# Tuning a helical minibinder against methylmalonyl-CoA epimerase

The surface this binder covers on methylmalonyl-CoA epimerase, from a Chloroflexota bacterium, is a stretch of β-strands bordered by loops and short helices. Histidines and glutamates lie among hydrophobic side chains on the strands, while the border carries several lysines and arginines.

The target sequence is: MKRVHHVGIAVADLDAAIKLYTDTLGGRLERRGRVEGLEFALIDAGGDELELLAPDDAESAIGKFVKERGPGIHHVAYGVDDIHRELDRLRAAGLEQAGDVRTGVHGTPIVFLHPKSVGGVLTELVQE

The starting binder, 83 residues long, is: GIEELERRAEEALERLYELGVEIPRAIQADLEFALVLESLRAWVEEHGEDDEEDQRMLRQEVEYATDAIEFAERVIAKAEAAQ

Predicted starting complex, target first:
Amino acid sequence: MKRVHHVGIAVADLDAAIKLYTDTLGGRLERRGRVEGLEFALIDAGGDELELLAPDDAESAIGKFVKERGPGIHHVAYGVDDIHRELDRLRAAGLEQAGDVRTGVHGTPIVFLHPKSVGGVLTELVQE
Amino acid sequence: GIEELERRAEEALERLYELGVEIPRAIQADLEFALVLESLRAWVEEHGEDDEEDQRMLRQEVEYATDAIEFAERVIAKAEAAQ
């Protein structure tokens, strides 16, 4: 594992979360937007990227996550140099992957770890 | 079923790429995870007698995938209408 690629964080109130992650915790707002009932913000946290996500309601994307699990980490993506070598190492340590390695939207390999292996957090490896 | 969700997720990811439309990373993650829901169901069946936490996990991931797919399909439809 080389670094955290990004973290997605579901929140109930985007304005409050932006203030927390910038004014209080020292990150920098890079961009915010809204698409199809979902507000989002990209925060630079010392060189690492956080994506804050605030659904308008339980029927919006991410809304059921917030309703059922509460605000919190939606997913973590880790950057790796060689995804197959990393999977071999993780498998030897007893972690399971969810499905096969696939080519992600940017043309690089990705794979998910099985949620039970990582405490229920949606976890993705991205080859960079 | 899950097979239909996997097909819809793959189609949505391909179409978003063709259109050059970006969506929040969390939605992309839910779409990409939708592509492995059969593997998750098989795991639950193999390990799951009545483990309520495993069944809830599967149900939740199916729900999140469904919502992400519908989100993506609405984004695609609007992008195509604007062409």

The binder meets the target mainly through its second and third helices. All structures and binding effects described here come from computation, and none has been measured. Each trial makes a few swaps together in the best design so far, called the template, and is compared with it.

## Trial 1: S39D, L40V, M57F

With S39D, L40V and M57F, the design is a better predicted binder and becomes the template. On helix 3, Phe57 keeps methionine's contact with target Pro115 and trades target Lys116 for Arg69, a plausible partner for an aromatic ring. On helix 2, Asp39 hydrogen-bonds to the backbone of target Gly99, which serine only grazed, while the shorter Val40 draws back from target His114. The ring and the new bond may both help, but their effects cannot be separated.

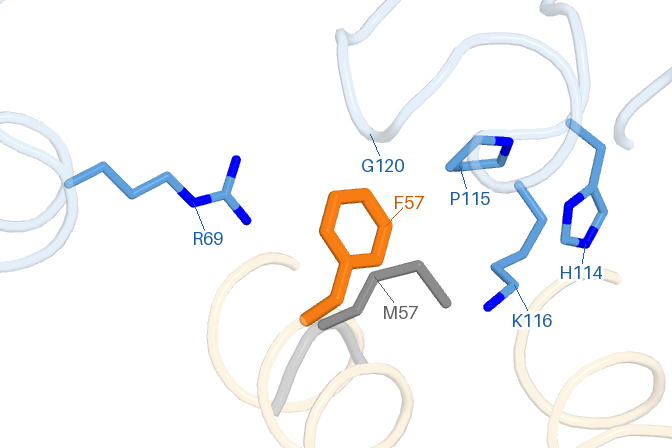
M57F near target Arg69, Pro115 and Lys116, with the old side chain gray, the new one orange and target residues blue. In every panel, a dashed line is a polar contact in that particular model; the description keeps to bonds found in a majority of the models.

## Trial 2: R25S, L35P

R25S and L35P give a poorer predicted binder. Arg25, at the start of helix 2, lies against target His6 and Glu51 and forms a salt bridge with target Glu49. Serine can hydrogen-bond to Glu51 but loses the bridge. Pro35 gives up a backbone hydrogen bond to target Arg102 and may also strain the helix.

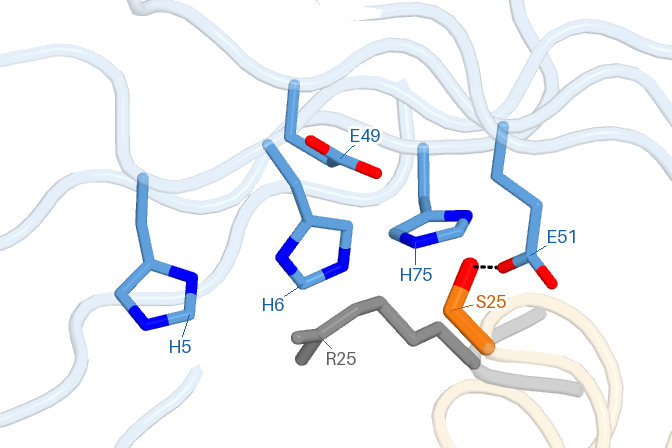
R25S beside target His6, Glu49 and Glu51.

## Trial 3: R25Q, Q28E, F33L

The variant carrying R25Q, Q28E and F33L is a poorer predicted binder than the template. Gln25 still reaches target His6 and Glu49, but a neutral hydrogen bond replaces the salt bridge. Glu28 adds a hydrogen bond to target His106. Leu33 stays against target Phe112 and Leu122 but falls short of Pro115, so lost charge or lost hydrophobic coverage could be responsible.

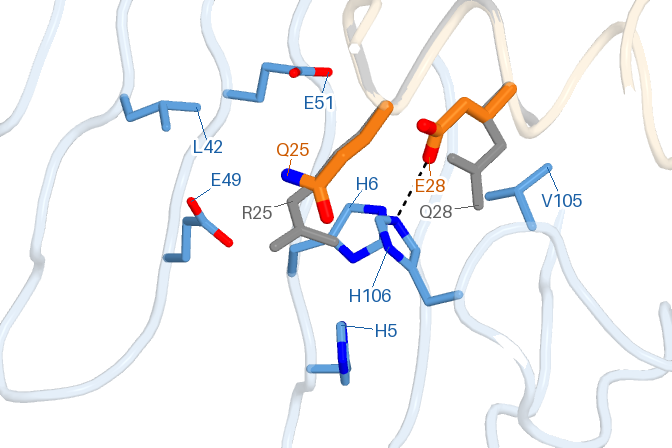
R25Q and Q28E with target His6, Glu49, Glu51, Val105 and His106.

## Trial 4: R25P, E61R, Y64F

Combining R25P, E61R and Y64F makes a far poorer predicted binder. Pro25 loses both the bridge to target Glu49 and the backbone hydrogen bond to target Glu51. Reversing the charge at binder position 61 ends its pairing with target Arg69, and the new arginine reaches target His74 and Leu122 instead. Phe64, lacking the hydroxyl that bonded to target Glu68, shifts toward target Ala61 and Ile62. The new contacts apparently cannot repay these polar losses.

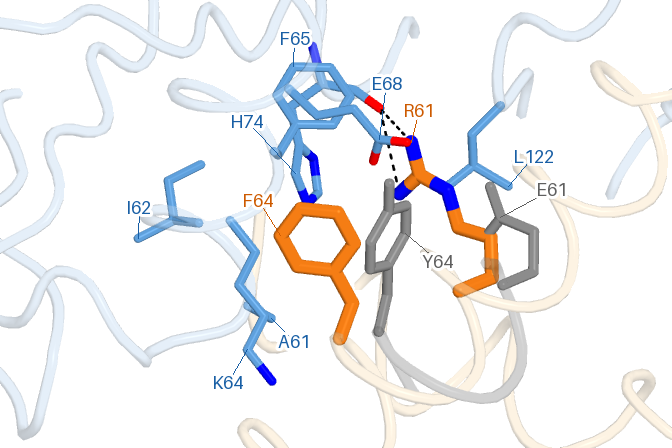
Y64F and E61R among target Ala61, Ile62, Phe65, Glu68, His74 and Leu122.

## Trial 5: A29K, Q60I, R74Q

A29K, Q60I and R74Q together yield a far poorer predicted binder. Ala29 sits against target His75, and lysine there gains a salt bridge to target Glu124, though fitting a long charged chain into this spot may be costly. On helix 3, Ile60 cannot keep glutamine's hydrogen bond to target Arg69, and Gln74 loses the salt bridge to target Glu36.

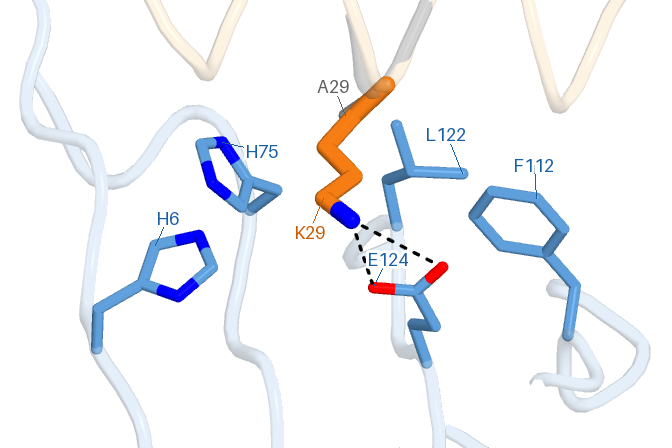
A29K near target His75 and Glu124.

## Trial 6: R25G, D54N, F57M

A far poorer predicted binder results from R25G, D54N and F57M. Gly25 retains only the backbone bond to target Glu51, and Asn54 reduces a salt bridge with target Lys116 to a hydrogen bond. Met57 leaves target Arg69, which also loses its polar links to binder Gln60 and Glu61. Both helices seem to loosen their hold.

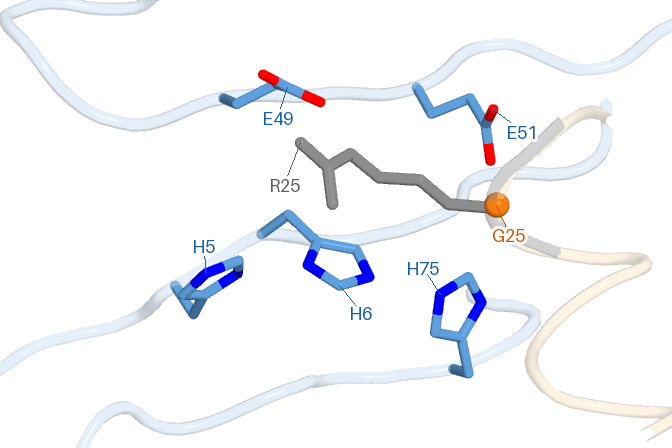
R25G beside target His6, Glu49 and Glu51.

## Trial 7: R25M, F71W

After R25M and F71W, the design is a poorer predicted binder. Methionine covers much the same surface as Arg25 but offers target Glu49 no charge. Every replacement of this arginine has lost that bridge, which suggests it matters, although none was made alone. Trp71 hydrogen-bonds to the backbone of target Glu36 but loses contact with target Leu38, as does binder Pro24.

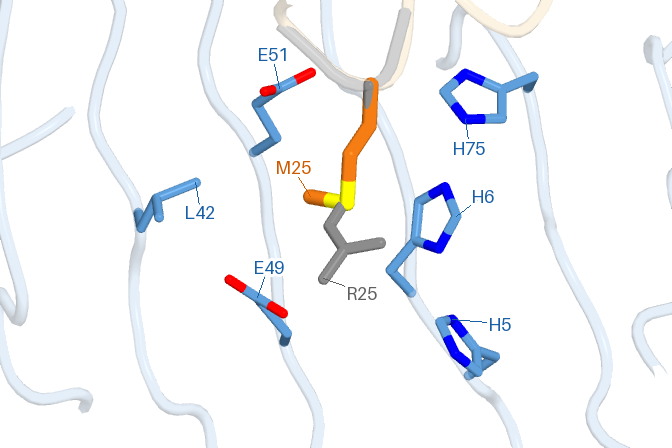
R25M alongside target His6, Glu49 and Glu51.

## Trial 8: Q28R, D39N, V40E

Q28R, D39N and V40E produce a better predicted binder, which takes over as the template. Asn39 keeps the bond to the target's Gly99 backbone and adds contact with target Ala98 and a hydrogen bond to target His114. Glu40 also bonds to that histidine, which valine hardly reached. Arg28 only brushes the target, and binder Glu61 loses its bridge to target Arg69. Polar partners for His114 are the most natural explanation for the gain.

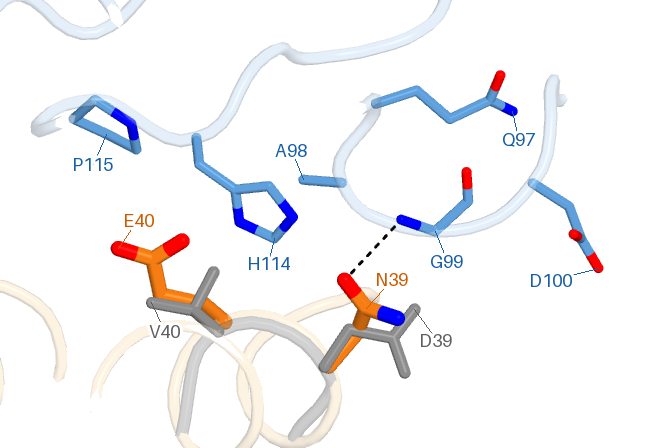
D39N and V40E around target Ala98, Gly99 and His114.

## Trial 9: L13Q, E32F, E61D

L13Q, E32F and E61D make a far poorer predicted binder, one that cannot be placed reliably on the target. In the template, Glu32 lies against target Ile110 and Phe112, while binder Leu13 and Glu61 are marginal to the interface. A rigid ring may not fit at position 32, or Gln13 may unsettle the binder's fold, but there are no trustworthy new contacts to check either idea.

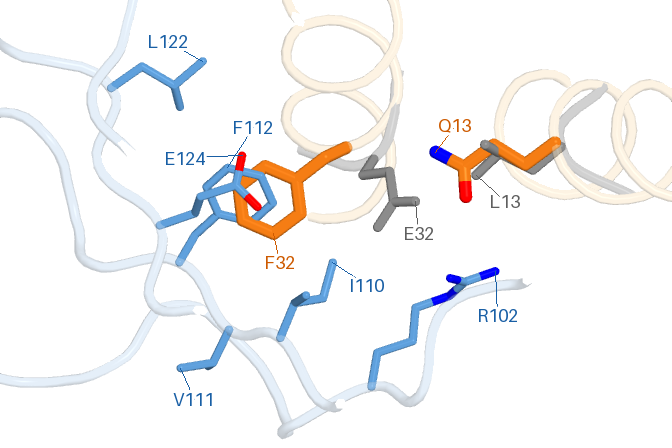
E32F and L13Q laid onto the template's pose, with target Arg102, Ile110, Phe112 and Glu124.

## Trial 10: D30Q, F71L

The pair D30Q and F71L gives a better predicted binder and is carried forward as the template. Gln30 preserves the hydrogen bond to target His74 and now also rests against that residue, while removing a negative charge near the acidic strands. Leu71 touches target Val35, Glu36, Leu38 and Ala61 just as phenylalanine did, so this patch does not appear to need a ring. Either swap could supply the gain.

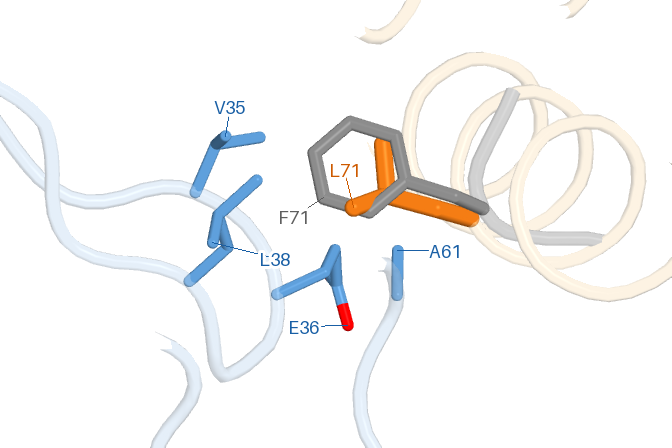
F71L against target Val35, Glu36, Leu38 and Ala61.

## Trial 11: A26I, L71V, K78H

With A26I, L71V and K78H comes a far poorer predicted binder. Ala26 sits by target Leu53, its backbone bonded to target Glu51. Isoleucine pushes further in, meeting target Gly8, Ile9, Ile62, His74 and His75, which may mean crowding more than a good fit. Val71 reaches only Leu38 of its target patch, and His78 exchanges a salt bridge with target Glu36 for a hydrogen bond.

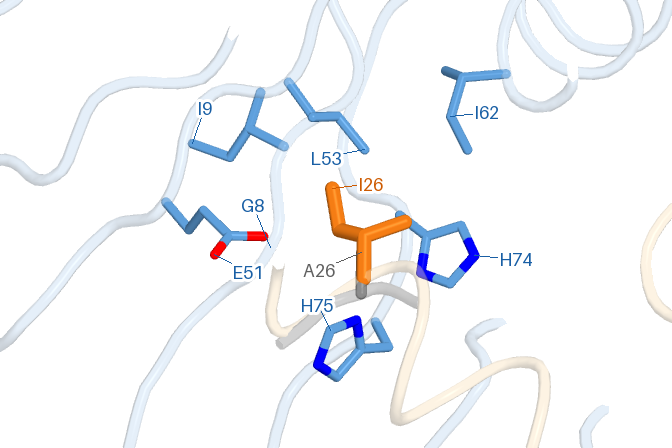
A26I among target Gly8, Ile9, Leu53, Ile62, His74 and His75.

## Trial 12: Y17M, A26L, E40S

The design with Y17M, A26L and E40S is a far poorer predicted binder. Leu26 enters much the same space as isoleucine did, and binder Gln30 no longer rests on target His74, again hinting that alanine's small size suits this site. The case is not clean, because Ser40 loses the hydrogen bond to target His114 and Met17, on helix 1, retreats from target Val105.

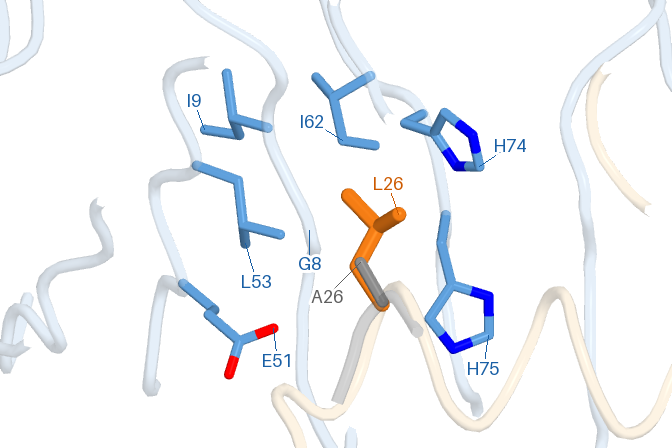
A26L among target Gly8, Leu53, Ile62, His74 and His75.

## Trial 13: F33P, E40I

F33P and E40I leave a far poorer predicted binder, with no dependable model of the complex. Proline removes the ring that covered target Phe112, Pro115 and Leu122, and probably distorts the middle of helix 2. Isoleucine cannot make Glu40's side-chain hydrogen bond to target His114. Both explanations rest on the template's structure alone.

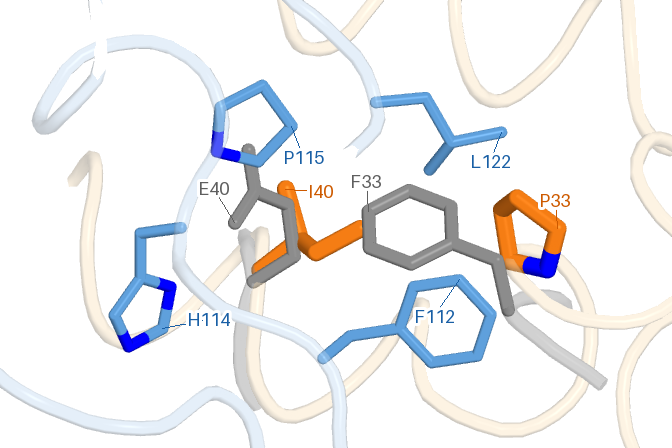
F33P and E40I laid onto the template's pose, near target Phe112, His114, Pro115 and Leu122.

## Trial 14: H47Y, F57V, E61D

Introducing H47Y, F57V and E61D gives a poorer predicted binder. By now Phe57 spans target Arg69, Pro115, Lys116 and Gly120, whereas valine only skims Arg69. Asp61 gains a salt bridge with that arginine, and Tyr47 stays as peripheral as histidine was. The lost ring seems to outweigh the added charge pairing.

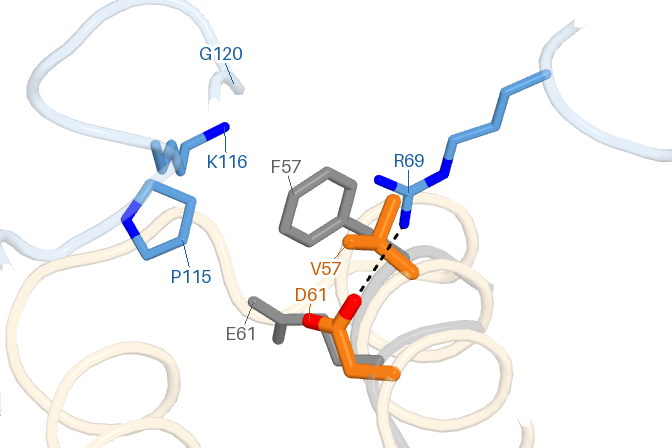
F57V and E61D with target Arg69, Pro115, Lys116 and Gly120.

## Trial 15: I27V, R28K, W43L

I27V, R28K and W43L add up to a poorer predicted binder. Trp43 hydrogen-bonds to target Glu96 and lies across target His114, Lys116 and Ser117, but leucine keeps only the His114 contact. Val27 loses isoleucine's close fit against target Leu38 and Ile62, while position 28 makes little contact in either form. Shrinking the two hydrophobic side chains is the likely cost.

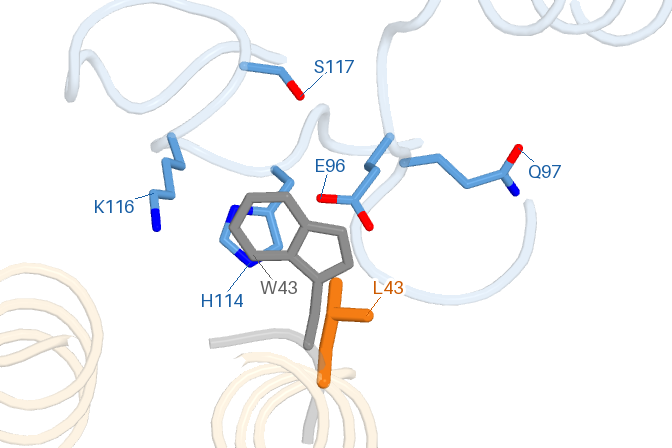
W43L near target Glu96, His114, Lys116 and Ser117.

## Trial 16: F33E, V36F, F57M

The outcome of F33E, V36F and F57M is a far poorer predicted binder. Glu33 brings a charge to a hydrophobic patch and, of phenylalanine's target partners, keeps only Leu122. Phe36 reaches target Phe112, but binder Asn39 loses its bond to target Gly99, perhaps displaced by the extra bulk. Met57 makes just a glancing contact with target Arg69.

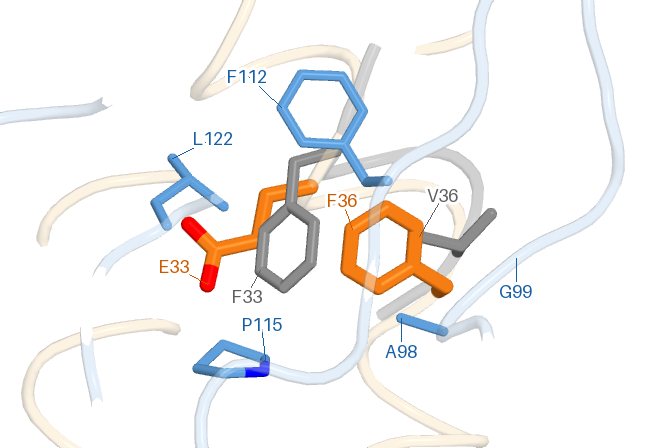
V36F and F33E with target Ala98, Gly99, Phe112, Pro115 and Leu122.

## Trial 17: A29T, L35Y

Swapping in A29T and L35Y makes a poorer predicted binder. Thr29 adds contacts with target Phe112 and Leu122 and a hydrogen bond to target Glu124, and Tyr35 adds one to target Arg102. These contacts do not explain the result. As with lysine earlier, a larger, polar residue at position 29 may cost more to bury than it returns.

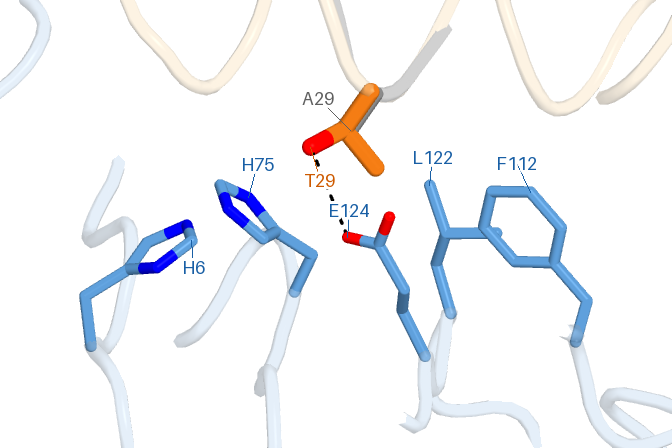
A29T among target His75, Phe112, Leu122 and Glu124.

## Trial 18: E32R, L71Y

E32R with L71Y is a far poorer predicted binder. The template's Glu32 forms a salt bridge with target Arg102. Arginine keeps the contacts with target Ile110 and Phe112 but puts a like charge in place of that pairing. Tyr71 adds a hydrogen bond to the target's Val35 backbone, yet binder Pro24 and Ala26 lose contacts, suggesting a shift at the start of helix 2.

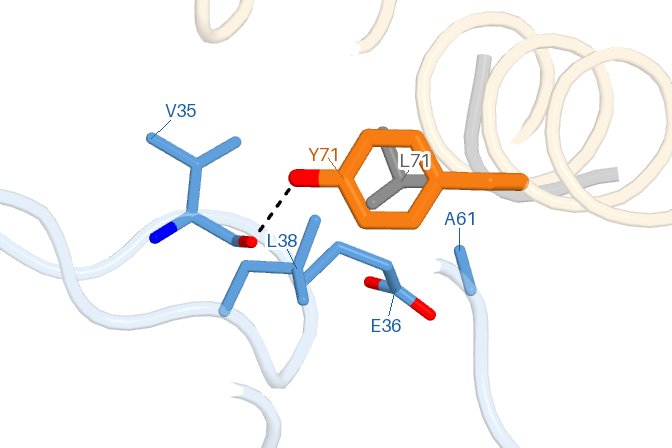
L71Y against target Val35, Glu36, Leu38 and Ala61.

## What this target wants

The best design is the template from trial 10, a far better predicted binder than the start. It differs by Q28R, D30Q, S39N, L40E, M57F and F71L.

Its sequence is: GIEELERRAEEALERLYELGVEIPRAIRAQLEFALVLENERAWVEEHGEDDEEDQRFLRQEVEYATDAIELAERVIAKAEAAQ

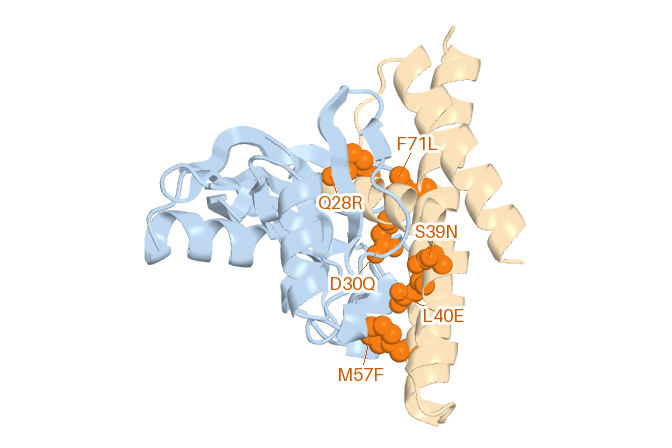
The final complex, with the target pale blue, the binder pale orange and side chains that differ from the start as orange spheres.

Since no swap was tried alone, these preferences are inferences. Along helix 2, the predictions favor arginine at 25 for target Glu49, alanines at 26 and 29 close to the strands, and isoleucine at 27 for target Leu38 and Ile62. They favor Gln30 for target His74, Glu32 for target Arg102, and Phe33 over target Phe112, Pro115 and Leu122. Further along, the polar Asn39 and Glu40 suit target Gly99 and His114, and Trp43 supplies both breadth and a hydrogen bond to target Glu96.

On helix 3, the predictions favor Phe57 between target Arg69 and Pro115, Tyr64 bonded to target Glu68, and a medium-sized leucine at 71. They also support keeping Asp54 opposite target Lys116, and Arg74 and Lys78 opposite target Glu36.

The changes to avoid, on this computed evidence, are prolines in helix 2, added bulk at 26 or 29, loss of charge at 25 or 32, and smaller replacements for the aromatics at 33, 43 and 57. Extra contacts alone do not make a better predicted binder here: each side chain seems to need the size and charge that its patch of the target can accept.